# A nanobody against a Gammaproteobacteria toxin

The target was a toxin from a Gammaproteobacteria bacterium.

Target sequence: MKGDGGGDQGDGKGESRSVKWRITVPARRDLAGIWPYTQLRWNAGQADRYLDLLTARIVWLAGNKNLWIVRDDIRDGLFCYGEGRHRIFFTETSGVLTVVRVLHERMDIKRYVK

Starting nanobody, numbered sequentially along the chain: EVQLVESGGGVVQPGGSLRLSCVASRIDIGIRSMAWYRQTPGNQRDWLATIFVFGPAHYADSVKGRFTVSRDNAKNTVYLQMNSLRPEDTALYYCRDDFTEYWGQGTLVTVSS

Co-folded model of the target and the binder:
Amino acid sequence: MKGDGGGDQGDGKGESRSVKWRITVPARRDLAGIWPYTQLRWNAGQADRYLDLLTARIVWLAGNKNLWIVRDDIRDGLFCYGEGRHRIFFTETSGVLTVVRVLHERMDIKRYVK
Amino acid sequence: EVQLVESGGGVVQPGGSLRLSCVASRIDIGIRSMAWYRQTPGNQRDWLATIFVFGPAHYADSVKGRFTVSRDNAKNTVYLQMNSLRPEDTALYYCRDDFTEYWGQGTLVTVSS
């Protein structure tokens, strides 16, 4: 599990710890799949903007625990949050937000989140 | 203000290679998708490549297999490695943060036969 998505600050200062987050391999694949769909439908620039918006939301969530939406109905300890046409699914352990999936709002959540 | 400064352009023979650099300031490229475009006189800027924050890079068909985009987050710099250059690659090359829509001044690449 690689954590190269943290802020540029790298140090253990509070701001680095308050925005600690990681993205799992399945979630990276989800995000990678969104790019070509968006590029084909609109263009590369819009695809870049949308992916960066999703990334910015993930960073924002790491600093705003009080806004997390509980989805224990799907899986114990699961949270979600919607951005654009997608929902970001994540868990939290020891102060680290882990993105487990990023699924289109129309997908059957229980089929794809285990 | 956000600034993107491209460099590394020059004159090269067909089949040659060049590495372009784009140094960014006042944005953290480590949390951004960064893209390369090119433009010939009288034409629109053409998208070439994007490096996504966490995933694979994406390339236009015209450069796939010949160009490689990469980044060095510690230097806040994006690179475009251009191999097997052809005369049609002659253009002004720009990097861009598509999220904030800023353009650099560009760096000129000339491939002369």
């Amino acid at each position: 599990m690689k954590g190269d998505g943290g802020g540029d600050q790298g140090d253990g200062k509070g701001e680095s710890r308050s925005v600690k987050w990681r993205i799992t391999v399945p979630a990276r694949r989800d995000l990678a799949g969104i790019w070509p769909y968006t590029q084909l439908r609109w263009n590369a620039g819009q695809a870049d903007r949308y992916l960066d918006l999703l990334t910015a939301r993930i960073v924002w969530l790491a600093g705003n625990k009080n806004l997390w939406i509980v989805r224990d109905d799907i899986r114990d300890g699961l949270f979600c949050y919607g951005e654009g046409r997608h929902r970001i699914f994540f868990t939290e352990t020891s102060g680290v937000l882990t993105v487990v999936r990023v699924l289109h709002e129309r997908m059957d959540i229980k089929r794809y989140v285990k | 203000e956000v600034q993107l400064v491209e460099s590394g352009g020059g004159v090269v023979q067909p089949g040659g290679s060049l590495r372009l650099s784009c140094v960014a300031s006042r944005i953290d490229i480590g949390i951004r998708s960064m893209a390369w475009y090119r433009q010939t006189p009288g034409n629109q800027r053409d998208w070439l490549a994007t490096i996504f924050v966490f995933g694979p890079a994406h390339y236009a068909d015209s450069v796939k297999g010949r160009f490689t985009v990469s980044r060095d987050n510690a230097k806040n710099t994006v690179y475009l490695q251009m191999n097997s250059l052809r005369p049609e690659d002659t253009a002004l090359y720009y990097c861009r943060d598509d999220f904030t829509e800023y353009w650099g001044q560009g760096t000129l690449v000339t491939v002369s036969s």

All structures and binding changes here were predicted by computation, not observed in experiments.

## Mutant 1: p.Phe52Thr/p.His58Asp

In the binder's CDR2, Phe52 lay against target Leu31 and Leu51, and His58 against target Trp35. The mutant's affinity was estimated to be lower than that of the starting design, which remained the current lead. No reliable binding mode emerged. Trading two rings for small polar groups probably suited this hydrophobic patch poorly.

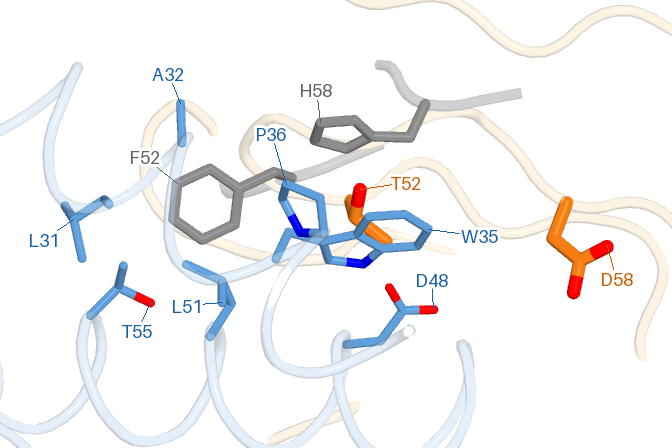
The p.Phe52Thr/p.His58Asp site with target Leu31, Trp35 and Leu51, showing old side chains in gray, new ones in orange and target residues in blue. Dashes in these pictures mark polar contacts in a single prediction; the text follows the consensus of the predictions, so the two can differ.

## Mutant 2: p.Phe99Val

Binder Phe99, in CDR3, rested on target Asp52 and Leu53, and its backbone hydrogen-bonded to target Arg49. The model pointed to probably impaired binding, and the change was dropped. The complex could not be placed with confidence. Valine may have been too short to cover Leu53.

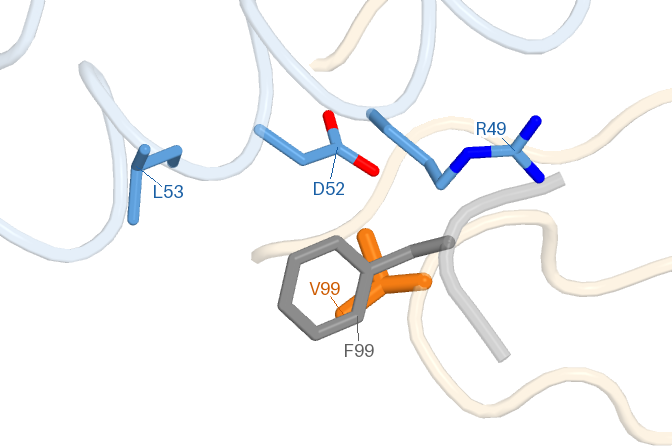
The p.Phe99Val site with target Arg49, Asp52 and Leu53.

## Mutant 3: p.Thr50Tyr/p.Asp98Tyr

Binder Thr50 touched and hydrogen-bonded to target Asp48. In CDR3, Asp98 sat against target Gly45 and Asp48, close to the latter's like charge. Honestly, this mutant looked like a step backward in the prediction, and it was set aside. Its position on the target was uncertain. Two bulky rings may have crowded Asp48, outweighing any relief of charge repulsion.

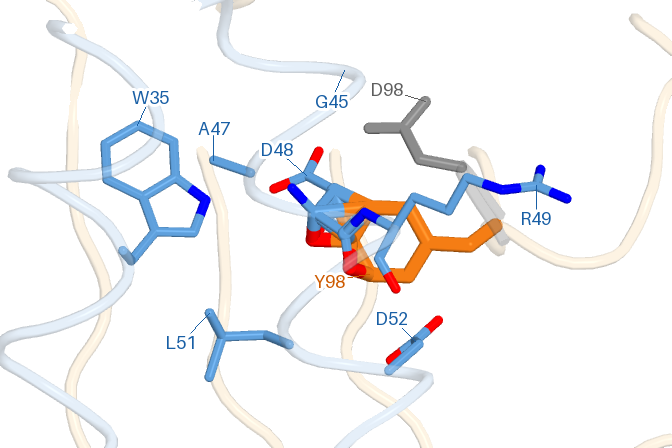
The p.Asp98Tyr site with target Gly45, Asp48 and Arg49.

## Mutant 4: p.Phe52Leu/p.His58Asp

These changes again replaced the binder rings that met target Leu31 and Leu51 (Phe52) and Trp35 (His58). The model expected binding to fall, so the starting design stayed. No dependable complex formed even with position 52 still hydrophobic. Suspicion fell on the carboxylate beside Trp35, shared with mutant 1, although Asp58 was not tested alone.

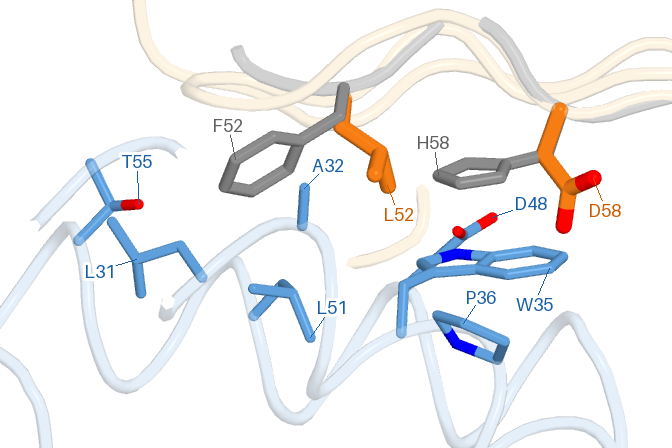
The p.Phe52Leu/p.His58Asp mutant laid onto the earlier design's pose, with target Leu31, Trp35 and Leu51.

## Mutant 5: p.Asp28Leu/p.Glu101Asp

Binder Asp28, in CDR1, only grazed target Gly7, while Glu101, in CDR3, formed a salt bridge with target Arg49. Predicted binding after these changes was weaker, and neither was kept. The model settled on no clear arrangement. The shorter aspartate may have struggled to reach Arg49, though Leu28 could also have contributed.

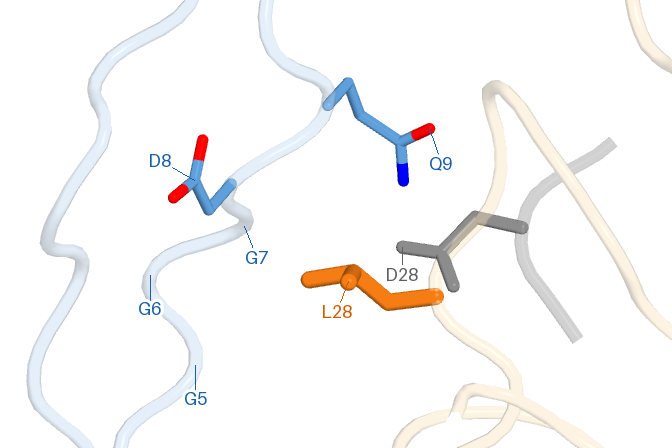
The p.Asp28Leu site with target residues Gly5 through Gln9.

## Mutant 6: p.Ser33Asp/p.Thr50Asn

Binder Ser33, in CDR1, touched target Asp48 and hydrogen-bonded to target Asp52 through both side chain and backbone. Thr50 hydrogen-bonded to Asp48. With these changes, the binder was predicted to rank below the current lead, which stayed. No trustworthy pose was found. Both hydroxyls were gone, and the new carboxylate was plausibly repelled by the target's aspartates.

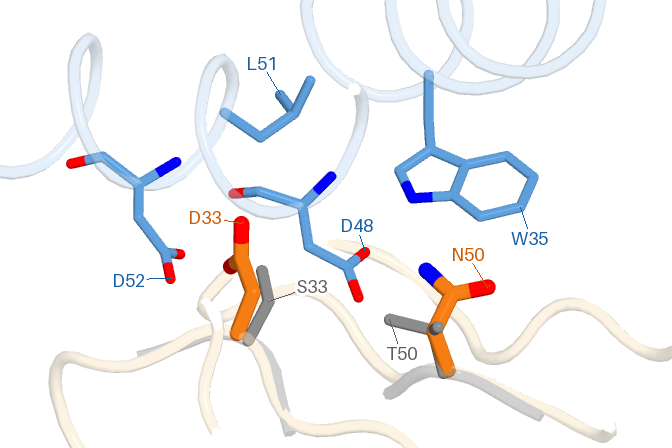
The p.Ser33Asp/p.Thr50Asn mutant laid onto the earlier design's pose, with target Asp48 and Asp52.

## Mutant 7: p.Val53Phe

Binder Val53, in CDR2, made only glancing contact with target Asp52 and Thr55. The mutant's affinity was estimated to be higher, and it became the current lead. Phe53 reached target Trp21, on a strand, and Thr55. The binder shifted: Phe52 exchanged target Leu31 for Trp35, and Phe54 let go of target Trp21 and Ile23. The larger ring probably buried surface that valine could not reach.

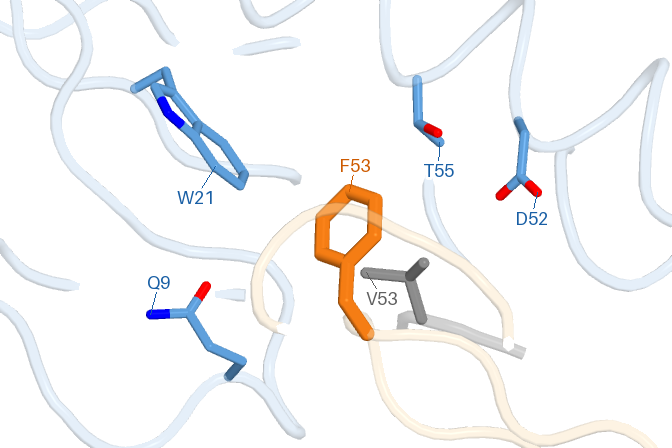
The p.Val53Phe site with target Trp21, Asp52 and Thr55.

## Mutant 8: p.Phe54Ser/p.Asp98Tyr

Binder Phe54 leaned on target Arg28, Leu31 and Thr55. Asp98 adjoined target Gly45 and Asp48, with a backbone hydrogen bond to Arg49. The model indicated impaired binding, and the pair was discarded. Ser54 held no lasting contact, while Tyr98 met Gly45 and Arg49 and hydrogen-bonded to the latter. Losing the Phe54 ring was a plausible cost, but Tyr98 had now appeared in two losing mutants.

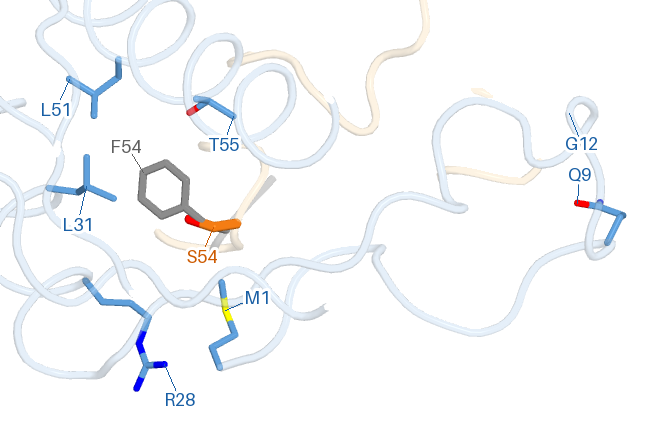
The p.Phe54Ser site with target Arg28, Leu31 and Thr55.

## Mutant 9: p.Asp98Glu

This change lengthened the binder's acidic side chain beside target Gly45, Asp48 and Arg49. Honestly, the computed result looked like a large step backward, and the current lead was retained. No convincing complex was obtained, leaving no contacts to explain why so conservative a change cost so much in this background.

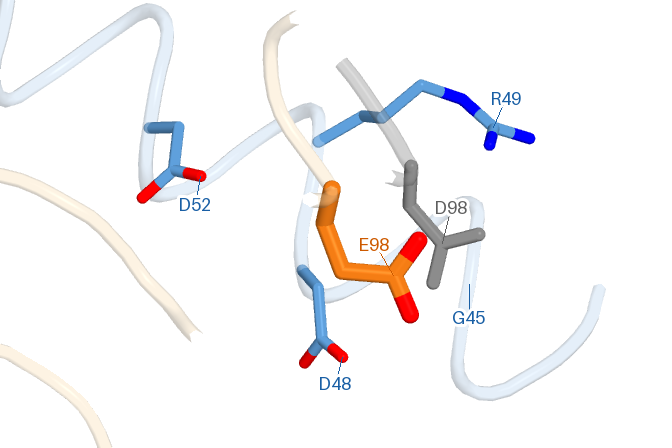
The p.Asp98Glu site with target Gly45, Asp48, Arg49 and Asp52.

## Mutant 10: p.His58Phe/p.Asp98Glu

Binder His58 rested on target Trp35, and Asp98 still bordered target Gly45, Asp48 and Arg49. The model expected binding to rise sharply, and this mutant became the current lead, carrying both changes alongside Phe53. Phe58 covered target Ala32 as well as Trp35, and binder Pro56 gained contact with Ala32. Glu98 lay against Asp48, still close to its like charge.

Only Phe58 separated this mutant from mutant 9, so it accounted for the turnaround, probably by offering the helix a more hydrophobic ring. Whether Glu98 helped in its company was unresolved.

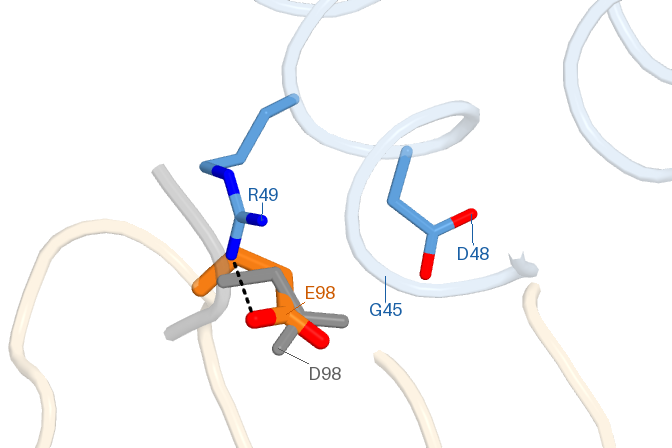
The p.Asp98Glu site in the double mutant, with target Gly45, Asp48 and Arg49.

## Mutant 11: p.Asp28Ser/p.Arg32Leu

In CDR1, binder Asp28 had no persistent target contact, and Arg32 just brushed target Asp52. Predicted binding after these changes was much weaker, and they were dropped. Ser28 stayed clear of the target, Leu32 still brushed Asp52, and binder Asp97 no longer sat near that like charge. These contacts did not explain the loss. Arg32 may have offered longer-range attraction to the acidic helix or supported the loop.

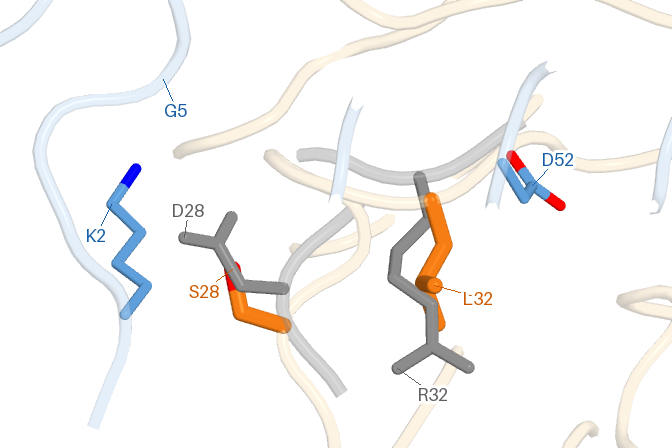
The p.Asp28Ser/p.Arg32Leu sites with target Lys2, Gly5 and Asp52.

## Mutant 12: p.Thr50Gly/p.Glu98Asp

Binder Thr50 and Glu98 both touched target Asp48, the threonine through a hydrogen bond as well. With these changes, the binder was predicted to rank far below the current lead, which stayed. Its placement became uncertain. Glycine removed the hydroxyl and probably left a gap. Since earlier leads had tolerated Asp98, position 50 was the likelier cause.

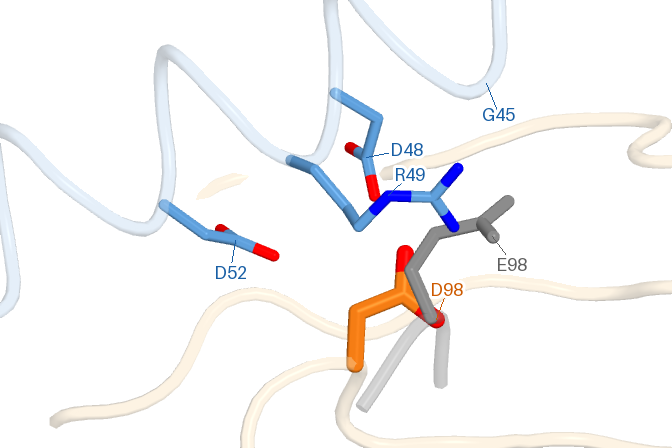
The p.Glu98Asp site with target Gly45, Asp48, Arg49 and Asp52.

## Mutant 13: p.Thr50Ile/p.Phe52Tyr

Binder Thr50 hydrogen-bonded to target Asp48, and Phe52 nestled among target Trp35, Asp48 and Leu51. The mutant's affinity was estimated to be far lower than that of the current lead, and it was abandoned. No well-defined complex resulted. Isoleucine kept threonine's branching without its hydrogen bond, and the tyrosine hydroxyl may have lacked room. The two effects could not be separated.

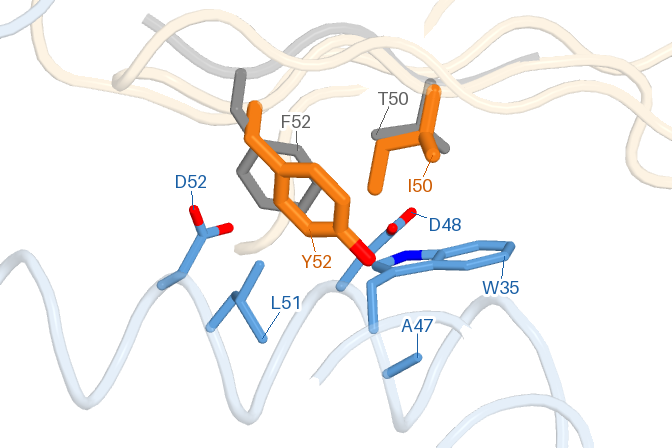
The p.Thr50Ile/p.Phe52Tyr mutant laid onto the earlier design's pose, with target Trp35, Asp48 and Leu51.

## Mutant 14: p.Ala57Leu

Binder Ala57, in CDR2, made no regular contact with the target. The model indicated essentially unaltered binding, so the change was not carried forward. Leu57 skimmed target Gly7, Asp8 and Gln9, and the binder shifted, bringing Phe54 against target Ile23. That glycine-rich, polar stretch probably gave leucine little to grip.

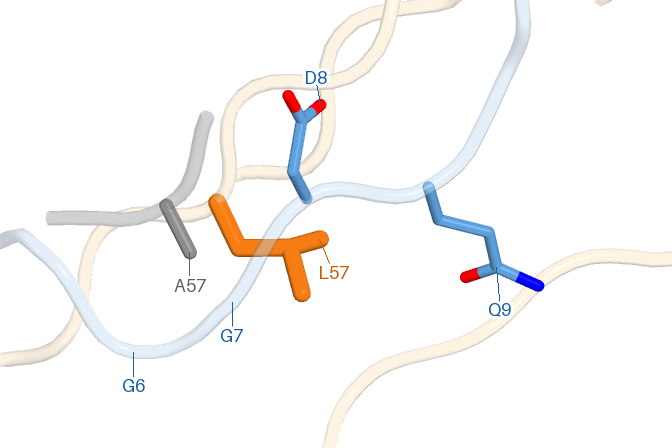
The p.Ala57Leu site with target Gly6, Gly7, Asp8 and Gln9.

## Mutant 15: p.Asp28Asn/p.Ile31Ala

In CDR1, binder Asp28 had no stable target partner, while Ile31 lay against target Trp21. Honestly, the mutant looked like a step backward in the model, and the current lead stood. Neither new residue held a contact. Binder Phe53 also lost target Ile23, and Asp97 was no longer near target Asp52. Shortening Ile31 probably loosened the hydrophobic cluster around Trp21, although Asn28 could not be excluded.

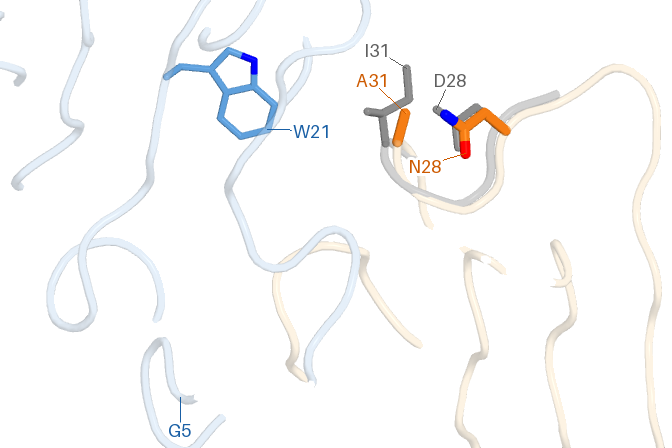
The p.Asp28Asn/p.Ile31Ala sites with target Gly5 and Trp21.

## Mutant 16: p.Phe52Leu/p.Pro56Tyr

Binder Phe52 contacted target Trp35, Asp48 and Leu51, and Pro56 touched target Ala32. The model expected binding to rise, and this mutant became the current lead. Leu52 retained only Leu51, and Tyr56 lay over Ala32. As the binder shifted, Thr50 gained target Trp35, Ser33 gained target Asp48, and Phe54 lost target Thr55.

The smaller leucine may have let neighboring residues settle closer, but neither change could be credited alone. Its acceptance here strengthened the suspicion against Asp58 in mutant 4.

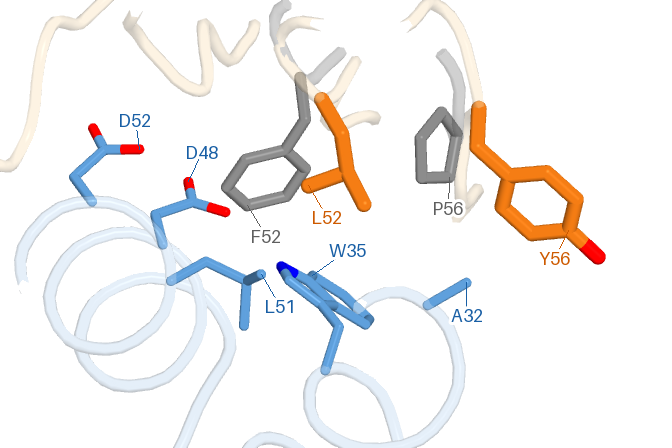
The p.Phe52Leu/p.Pro56Tyr sites with target Ala32, Trp35 and Leu51.

## The final design

Mutant 16 was the best overall, carrying p.Phe52Leu/p.Val53Phe/p.Pro56Tyr/p.His58Phe/p.Asp98Glu. It was predicted to bind far better than the starting design, through a confidently modelled interface.

Final sequence: EVQLVESGGGVVQPGGSLRLSCVASRIDIGIRSMAWYRQTPGNQRDWLATILFFGYAFYADSVKGRFTVSRDNAKNTVYLQMNSLRPEDTALYYCRDEFTEYWGQGTLVTVSS

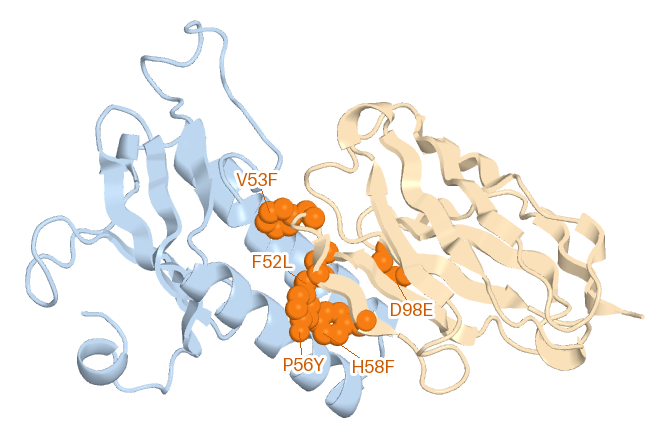
The whole final complex, with the target in pale blue, the binder in pale orange and side chains that differ from the start as orange spheres.

## What this target wants from a binder

The predictions favored broad hydrophobic coverage, mostly from CDR2. The clearest gains came from binder Phe53, on target Trp21, Ile23 and Thr55, and Phe58, on target Ala32, Trp35 and Pro36. Around them, binder Ile31 met Trp21, Phe54 met Arg28 and Leu31, and framework Trp47 met Trp35 and Ala44. Leu52 on target Leu51 and Tyr56 on target Ala32 were supported as a pair.

At the target's charged patch, the model favored small hydroxyl side chains: binder Ser33 for Asp52 and Thr50 for Asp48. Every mutant that replaced either ranked lower, though always with a second change. In CDR3, the best design kept Phe99 against target Leu53 and Glu101 paired with target Arg49. Glu98 was acceptable only once Phe58 was present.

The predictions argued, mostly from paired changes, against aspartate at binder positions 33 and 58, tyrosine at 98, and shortening Ile31, Phe54, Phe99 or Glu101. Changing Asp28 and Arg32 together was costly despite their scant contacts, and reaching toward the target's glycine-rich N-terminal stretch from position 57 brought no predicted gain.